Mutating a minibinder against a DUF2267 domain-containing protein

The target was a DUF2267 domain-containing protein from Actinomycetes. Its site spanned several helices and adjoining loops, mixing small, uncharged side chains with acidic residues and arginines.

Target sequence: MDYPTFLAAVRERGHYDRAEAERVTTAVVGTLGDRLAPGTAGNLADQLPAELSETLNDARALPRDWGVREFVHHVAETTGDDERTAEAHTRTVLSVLAQQIGGGELDKTLSQLPSGYADLFGVAELR

Starting 65-residue minibinder: SIAEEIIEEFRKLSLEEKKEARRAFRRLYFKIKLRKDPPPEAEELIKEMKAILEEMSEIIEEDEQ

A model of the two together, with the target as the first chain:
């Protein structure tokens, strides 16, 4: 899936215009880069369009030990939205990302995260 | 310039401190870049901050060698 197609999916799922979809996507993916260990982020980024791959890998940070609420809080801080809106942003973007990547890579990513993240990614089997 | 002063102080940090400082600066950059309704003046600041982040990355890479 290329970047314009990824953004179109985000626009449709979240009912955003193009500018908002891009802003929200960058905020969520950038926050994900801060959460994931660099090796995990790199493996995930290899399956994403170059623009998202750059955002994800650019963090180059030591992994944070964030639960779901902390993750959403940081998305909210980045976008300037309230936390309920930031959670909607997060679910929208991560659900599209989960559809983009292979099931094996999604499983590996989720194995590095607390179980609550599967719900954010929209994994039906964990609901 | 303020950018030159930022980089000058950044170079004095240990490698671990540089990585943490870059993380903090990157988070600030995203808060400015990705807010709703940024003022028109923010475009030049965003470009300057991106250039600083790129230079910070280069300095860290040099230190890791």

All structures and binding outcomes here were computational predictions, not measurements. The binder started out meeting the site mainly through helix 2, and each mutant was made from the current lead, the best design up to that point. Residues belong to the binder unless marked as the target's.

Mutant 1 combined E20R, I32N, L34A and D37G. L34 had rested against target R23, T26, A27 and T78, E20 had grazed target L62 and R64, and the others had no stable contact. Predicted interaction was disfavoured, and the starting design stayed. No reliable binding mode emerged, possibly because alanine was too short to cover leucine's patch.

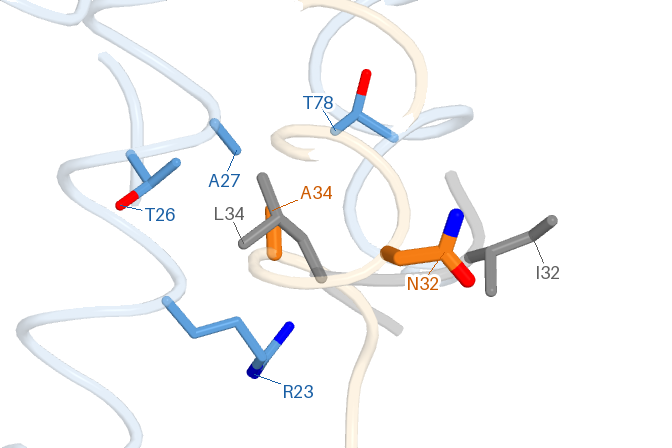
L34A and I32N with target R23, T26, A27 and T78, showing old side chains in gray, new ones in orange and target residues in blue. These views use one predicted model apiece and draw its polar contacts as dashes; only those that persist from model to model count as bonds in the text.

Mutant 2 paired R26V with F30L in helix 2. R26 had formed salt bridges with target D34 and D58, while F30 lay against target T26. The pair made a far poorer binder in the prediction, with no convincing placement. Valine cannot pair with carboxylates, a likely cost, although F30L may have contributed.

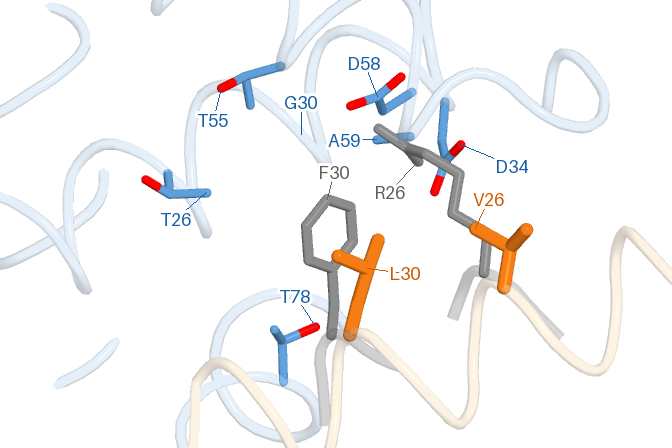
R26V and F30L with target T26, G30, D34 and D58.

Mutant 3 carried R23S and S57D. Binder R23 had touched target A61, L62 and R64, while S57 in helix 3 had no regular partner. This was a stronger predicted binder and became the current lead. S23 hydrogen-bonded to target R64, D57 formed a salt bridge with target R60, and K19 and E20 settled against target L62. Removing repulsion at one target arginine and adding attraction at another could both have helped.

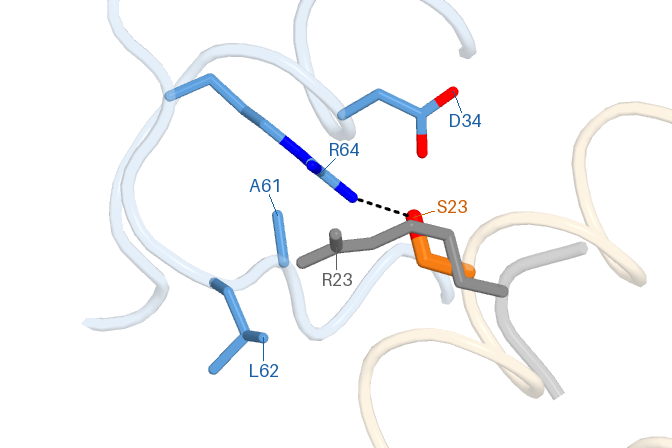
R23S with target A61, L62 and R64.

Mutant 4 introduced S23M and K50Y. S23 had hydrogen-bonded to target R64, and K50 had brushed target E54. Computed affinity came out far behind the current lead, and the complex was uncertain. Methionine may have crowded the target loop while giving up serine's hydroxyl.

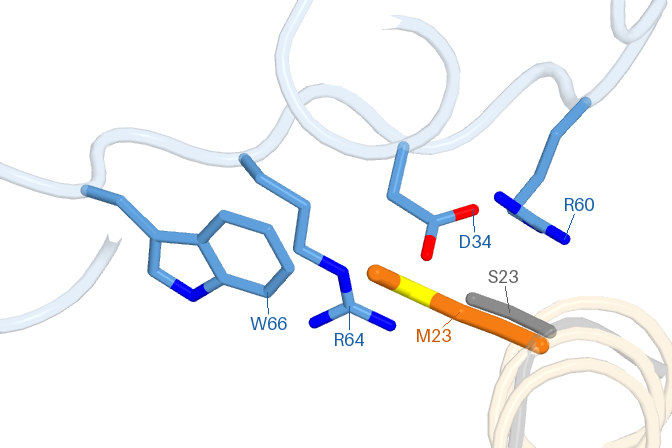
S23M with target R60, R64 and W66.

Mutant 5 combined E20Q, where glutamate had leaned on target L62, with R35Y, where a loop arginine had skimmed target R23. Incorporating them sharply reduced predicted affinity and left no dependable pose. Such modest contacts did not explain so large a drop.

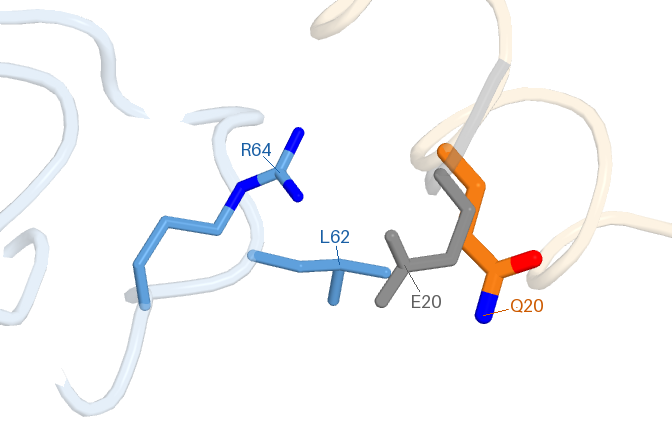
E20Q with target L62 and R64.

Mutant 6 carried K19F, R22H, K36H and D57E. R22 had hydrogen-bonded to the backbone of target D58 and A59, while K19, K36 and D57 met target L62, R23 and R60, respectively. Modelled interaction was strongly disfavoured, with no settled arrangement. Histidine may have lacked the reach for R22's bonds, though no mutation was isolated.

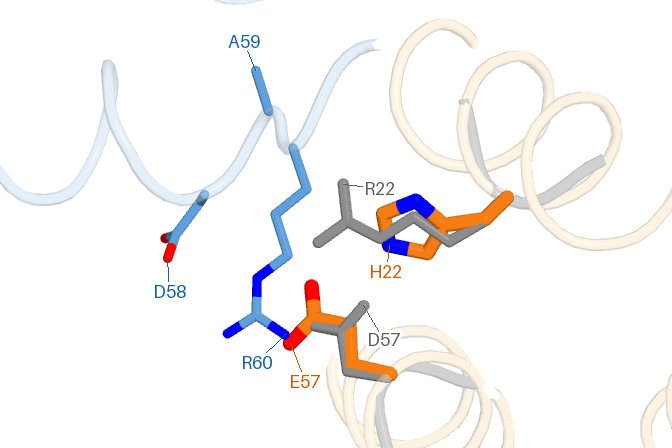
R22H and D57E laid onto the earlier design's pose, with target D58, A59 and R60.

Mutant 7 brought E20W, R22N, K36R and E61D. E20 had touched target L62, R22 the backbone of target D58 and A59, and K36 target R23, while E61 paired with target R60. The set made a much poorer predicted binder that could not be placed reliably. Shortening residues 22 and 61 plausibly put their partners out of reach.

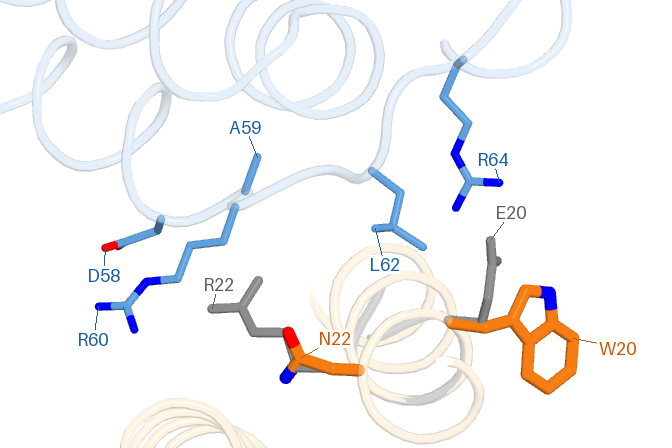
R22N and E20W laid onto the earlier design's pose, with target D58, A59, R60 and L62.

Mutant 8 paired S23V with R27N. S23 had hydrogen-bonded to target R64, and R27 had sat near that same positive charge. This was a weaker binder in the model. V23 rested on target A61, N27 only grazed target D34 and H74, and R22 and R26 lost bonds to the target backbone. The added nonpolar contact apparently did not repay the polar losses.

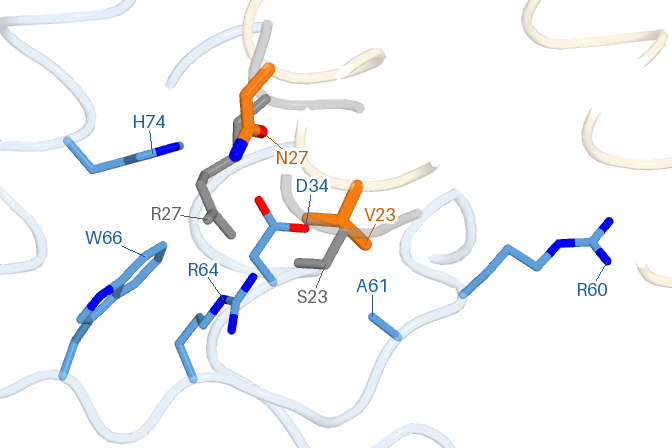
S23V and R27N with target D34, A61, R64 and H74.

Mutant 9 combined K19F, R27W, F30W and D57S. K19 had touched target L62, R27 had neighboured target R64, F30 had skimmed target T26, G30, T55 and T78, and D57 had paired with target R60. Predicted affinity came out far behind, without a credible pose. Tryptophans a turn apart may have overfilled the interface, and serine could not keep the salt bridge.

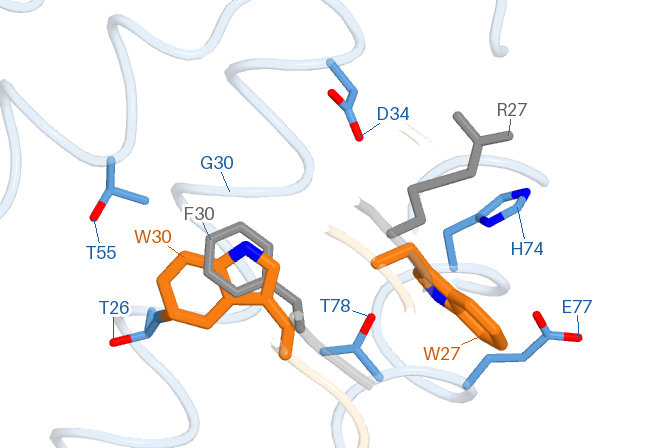
F30W and R27W with target T26, G30, D34, H74 and T78.

Mutant 10 introduced K31L and K36R. K31 had lightly touched target E77 and T78, and K36 had lain against target R23. The mutations reduced expected affinity. R36 gained salt bridges with target E20 and D81, but R22 lost its bonds to the backbone of target D58 and A59. Gains at one end of the interface seemingly came at the other's expense.

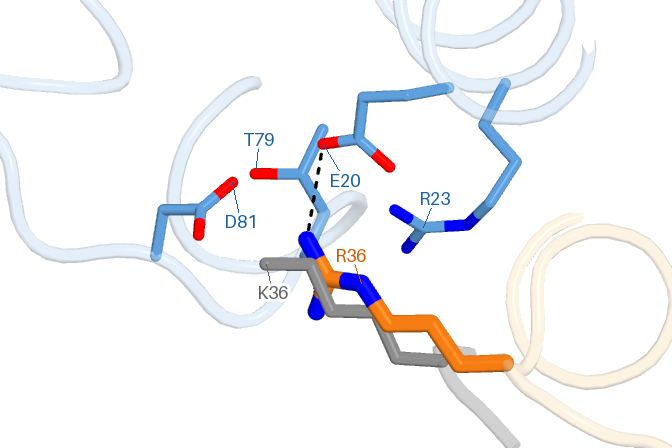
K36R with target E20, R23, T79 and D81.

Mutant 11 changed helix 2 with L28Q, Y29W, F30M and L34Y. L28 and Y29 had no lasting contacts and F30 only faint ones, while L34 covered target R23, T26, A27 and T78. Predicted interaction was favoured, making this the current lead. M30 nestled against target G30 and T78, Y34 kept leucine's partners, W29 grazed target D58, and Q28 stayed free. R27 now bonded to target T31, D34 and the H74 backbone. Flexible methionine perhaps seated the helix better over the glycine, but the credit belonged to the set.

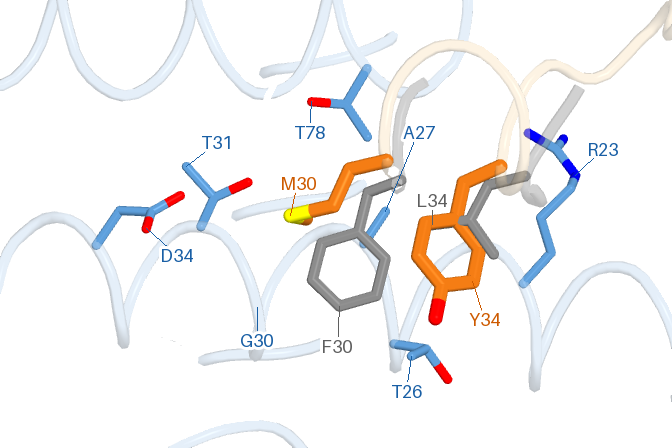
L34Y and F30M with target R23, T26, A27, G30 and T78.

Mutant 12 carried R26P, R27L, R35E and K36L. R26 and R27 had both paired with target D34, R26 also with target D58, and K36 with target D81; R35 made only glancing contacts. The result was a far poorer modelled binder with no clear docking position. Losing those charge pairs was probably costly, and proline may also have distorted helix 2.

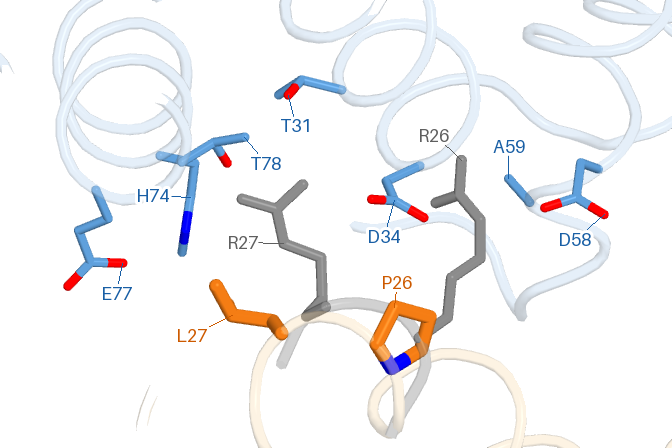
R27L and R26P laid onto the earlier design's pose, with target T31, D34, D58 and H74.

Mutant 13 combined W29F, K31F, Y34L and E44K. W29 had brushed target D58, K31 had paired with target E77, Y34 had covered the patch around target A27, and E44 had no partner. It was predicted to be a weaker binder. L34 kept the same neighbours, but F31 met target E77 without a salt bridge, F29 lost touch, and K50 lost its bridge to target D58. Reduced charge pairing was one plausible cause.

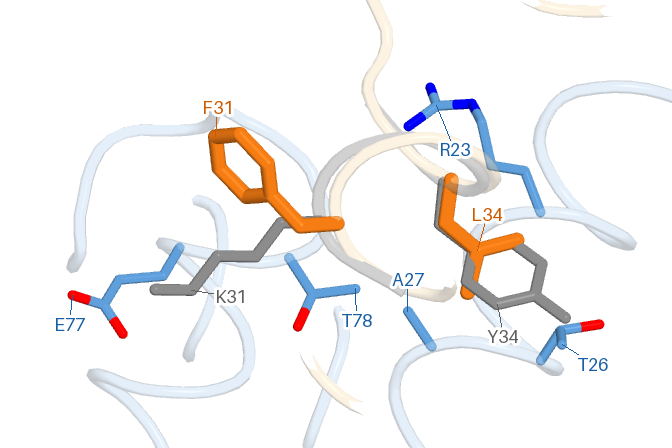
Y34L and K31F with target R23, T26, A27, E77 and T78.

Mutant 14 paired M30Y with K31R. M30 had sat against target G30 and T78, and K31 had bridged to target E77. Computed affinity fell far behind the current lead, leaving the pose unresolved. Since arginine preserved the charge, a rigid ring in methionine's space seemed the likelier problem.

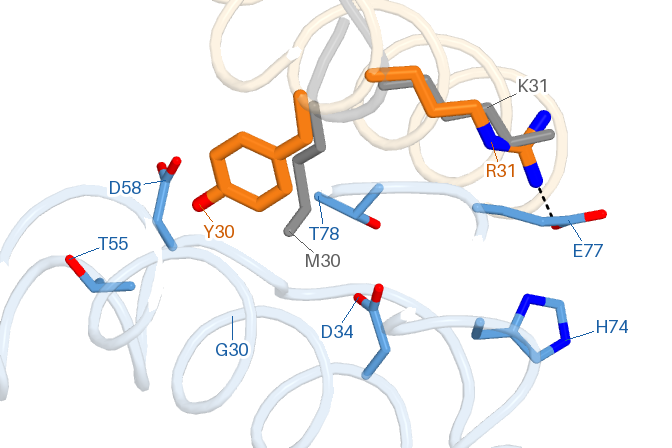
M30Y and K31R with target G30, E77 and T78.

Mutant 15 introduced E8K in helix 1 and I46A in helix 3, where neither residue had consistently touched the target. Incorporating them boosted predicted affinity, and both entered the current lead. K8 and A46 also stayed clear of the target, so the contacts did not explain the gain.

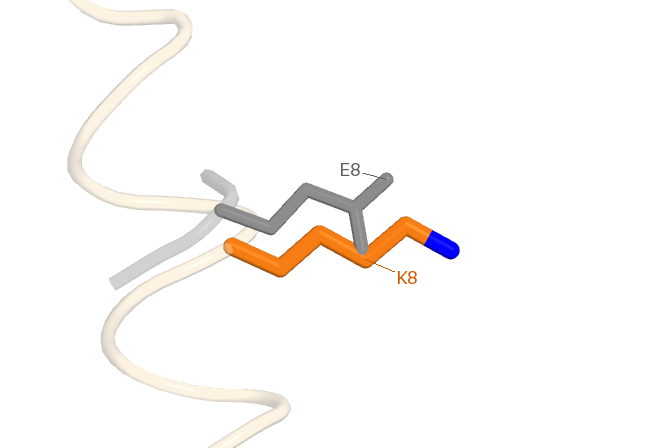
E8K, with no target residue close enough to be drawn.

Mutant 16 carried E20N and R22Q. E20 had rested on target L62, while R22 bonded to the backbone of target D58 and A59 and to the D58 carboxylate. Interaction was heavily disfavoured in the prediction, with no trustworthy pose. Like histidine and asparagine earlier, glutamine lacked arginine's reach and full charge, a likely reason, though every such mutant had other changes.

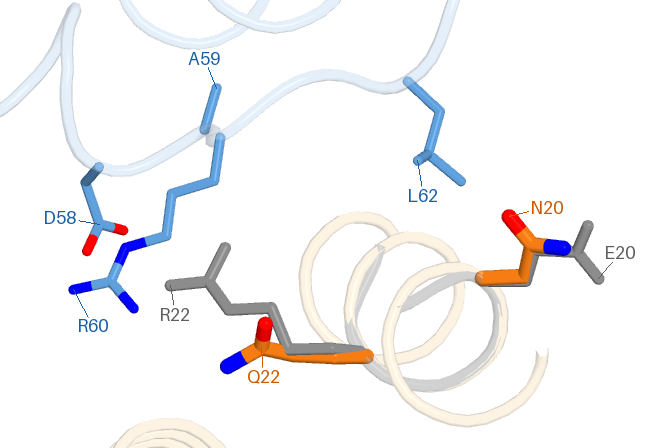
R22Q and E20N laid onto the earlier design's pose, with target D58, A59, R60 and L62.

Mutant 17 paired K19S with R26D. K19 had just reached target L62, whereas R26 bridged target D34 and D58. This made a far poorer predicted binder. It adopted a different pose, with D26 hydrogen-bonded to the backbone of target G103 and S19 unengaged. An acid facing two aspartates was probably repelled from the original site.

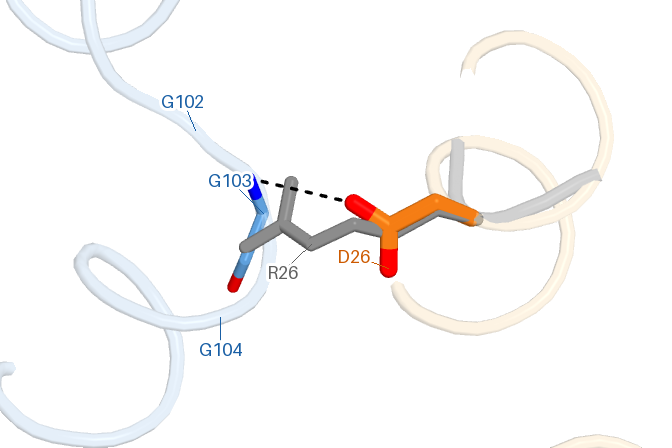
R26D with target G102, G103 and G104, the old binder laid onto the new pose.

Mutant 18 combined K19Y and R27N. K19 had grazed target L62, and R27 had bonded to target T31, D34, T78 and the H74 backbone. Modelling gave a weaker binder. Y19 lay against target L62, but N27 scarcely reached target D34, suggesting that a short, neutral amide could not sustain arginine's network.

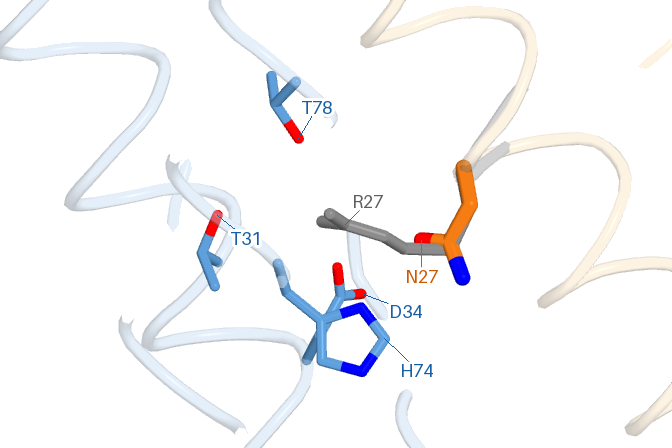
R27N with target T31, D34, H74 and T78.

Mutant 19 introduced W29I and D57S. W29 had skimmed target D58, and D57 had formed a salt bridge with target R60. Predicted affinity came out behind. I29 made no stable contact, S57 only brushed target R60, and R27 lost its hydrogen bonds to target T31, H74 and T78. E61 picked up the bridge to target R60, apparently without making up for those losses.

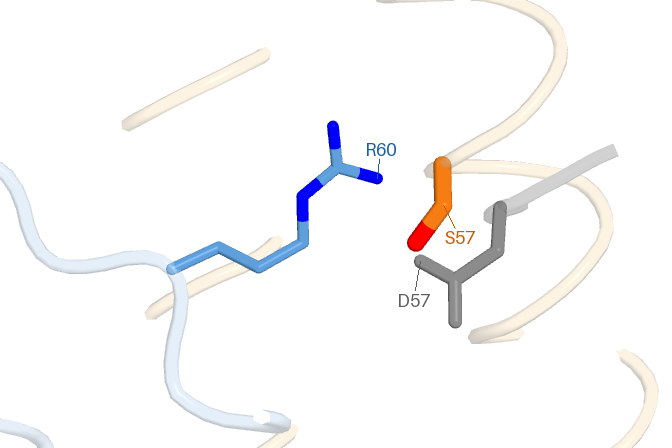
D57S with target R60.

The best design overall was mutant 15, carrying E8K, R23S, L28Q, Y29W, F30M, L34Y, I46A and S57D. It was predicted to bind far better than the start, with a confidently modelled interface.

Final sequence: SIAEEIIKEFRKLSLEEKKEARSAFRRQWMKIKYRKDPPPEAEELAKEMKAILEEMDEIIEEDEQ

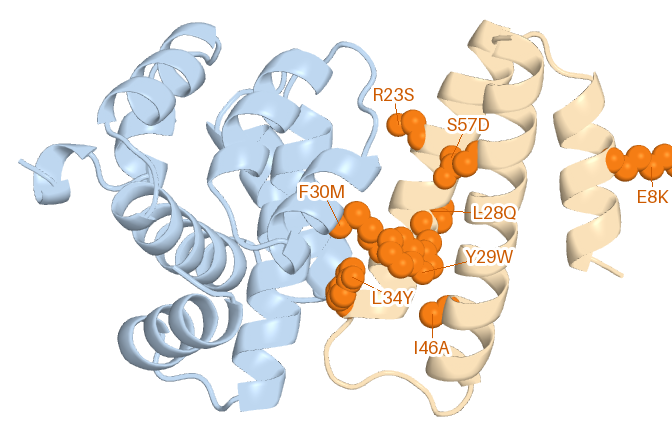
The whole final complex, with the target pale blue, the binder pale orange and side chains that differ from the start as orange spheres.

Against this target, the predictions favoured a helix 2 presenting long, positive side chains: R22 for target D58 and the adjacent backbone, R26 for target D34 and D58, and R27 for target T31, D34, H74 and T78. Beside these, they favoured flexible methionine at 30 over target G30 together with a large residue, best seen with tyrosine, at 34 over target T26 and A27. Around the rim, the preferred design had small, polar S23 by target R64 and E20 against target L62, with K31, K36, K50 and D57 pairing with target E77, D81, D58 and R60, respectively.

Mutations always came in groups, so these preferences remained inferences. The predictions argued against shortening, neutralising or reversing the central arginines, and against hydrophobic residues at 23 or 31, tyrosine or tryptophan at 30, and alanine at 34.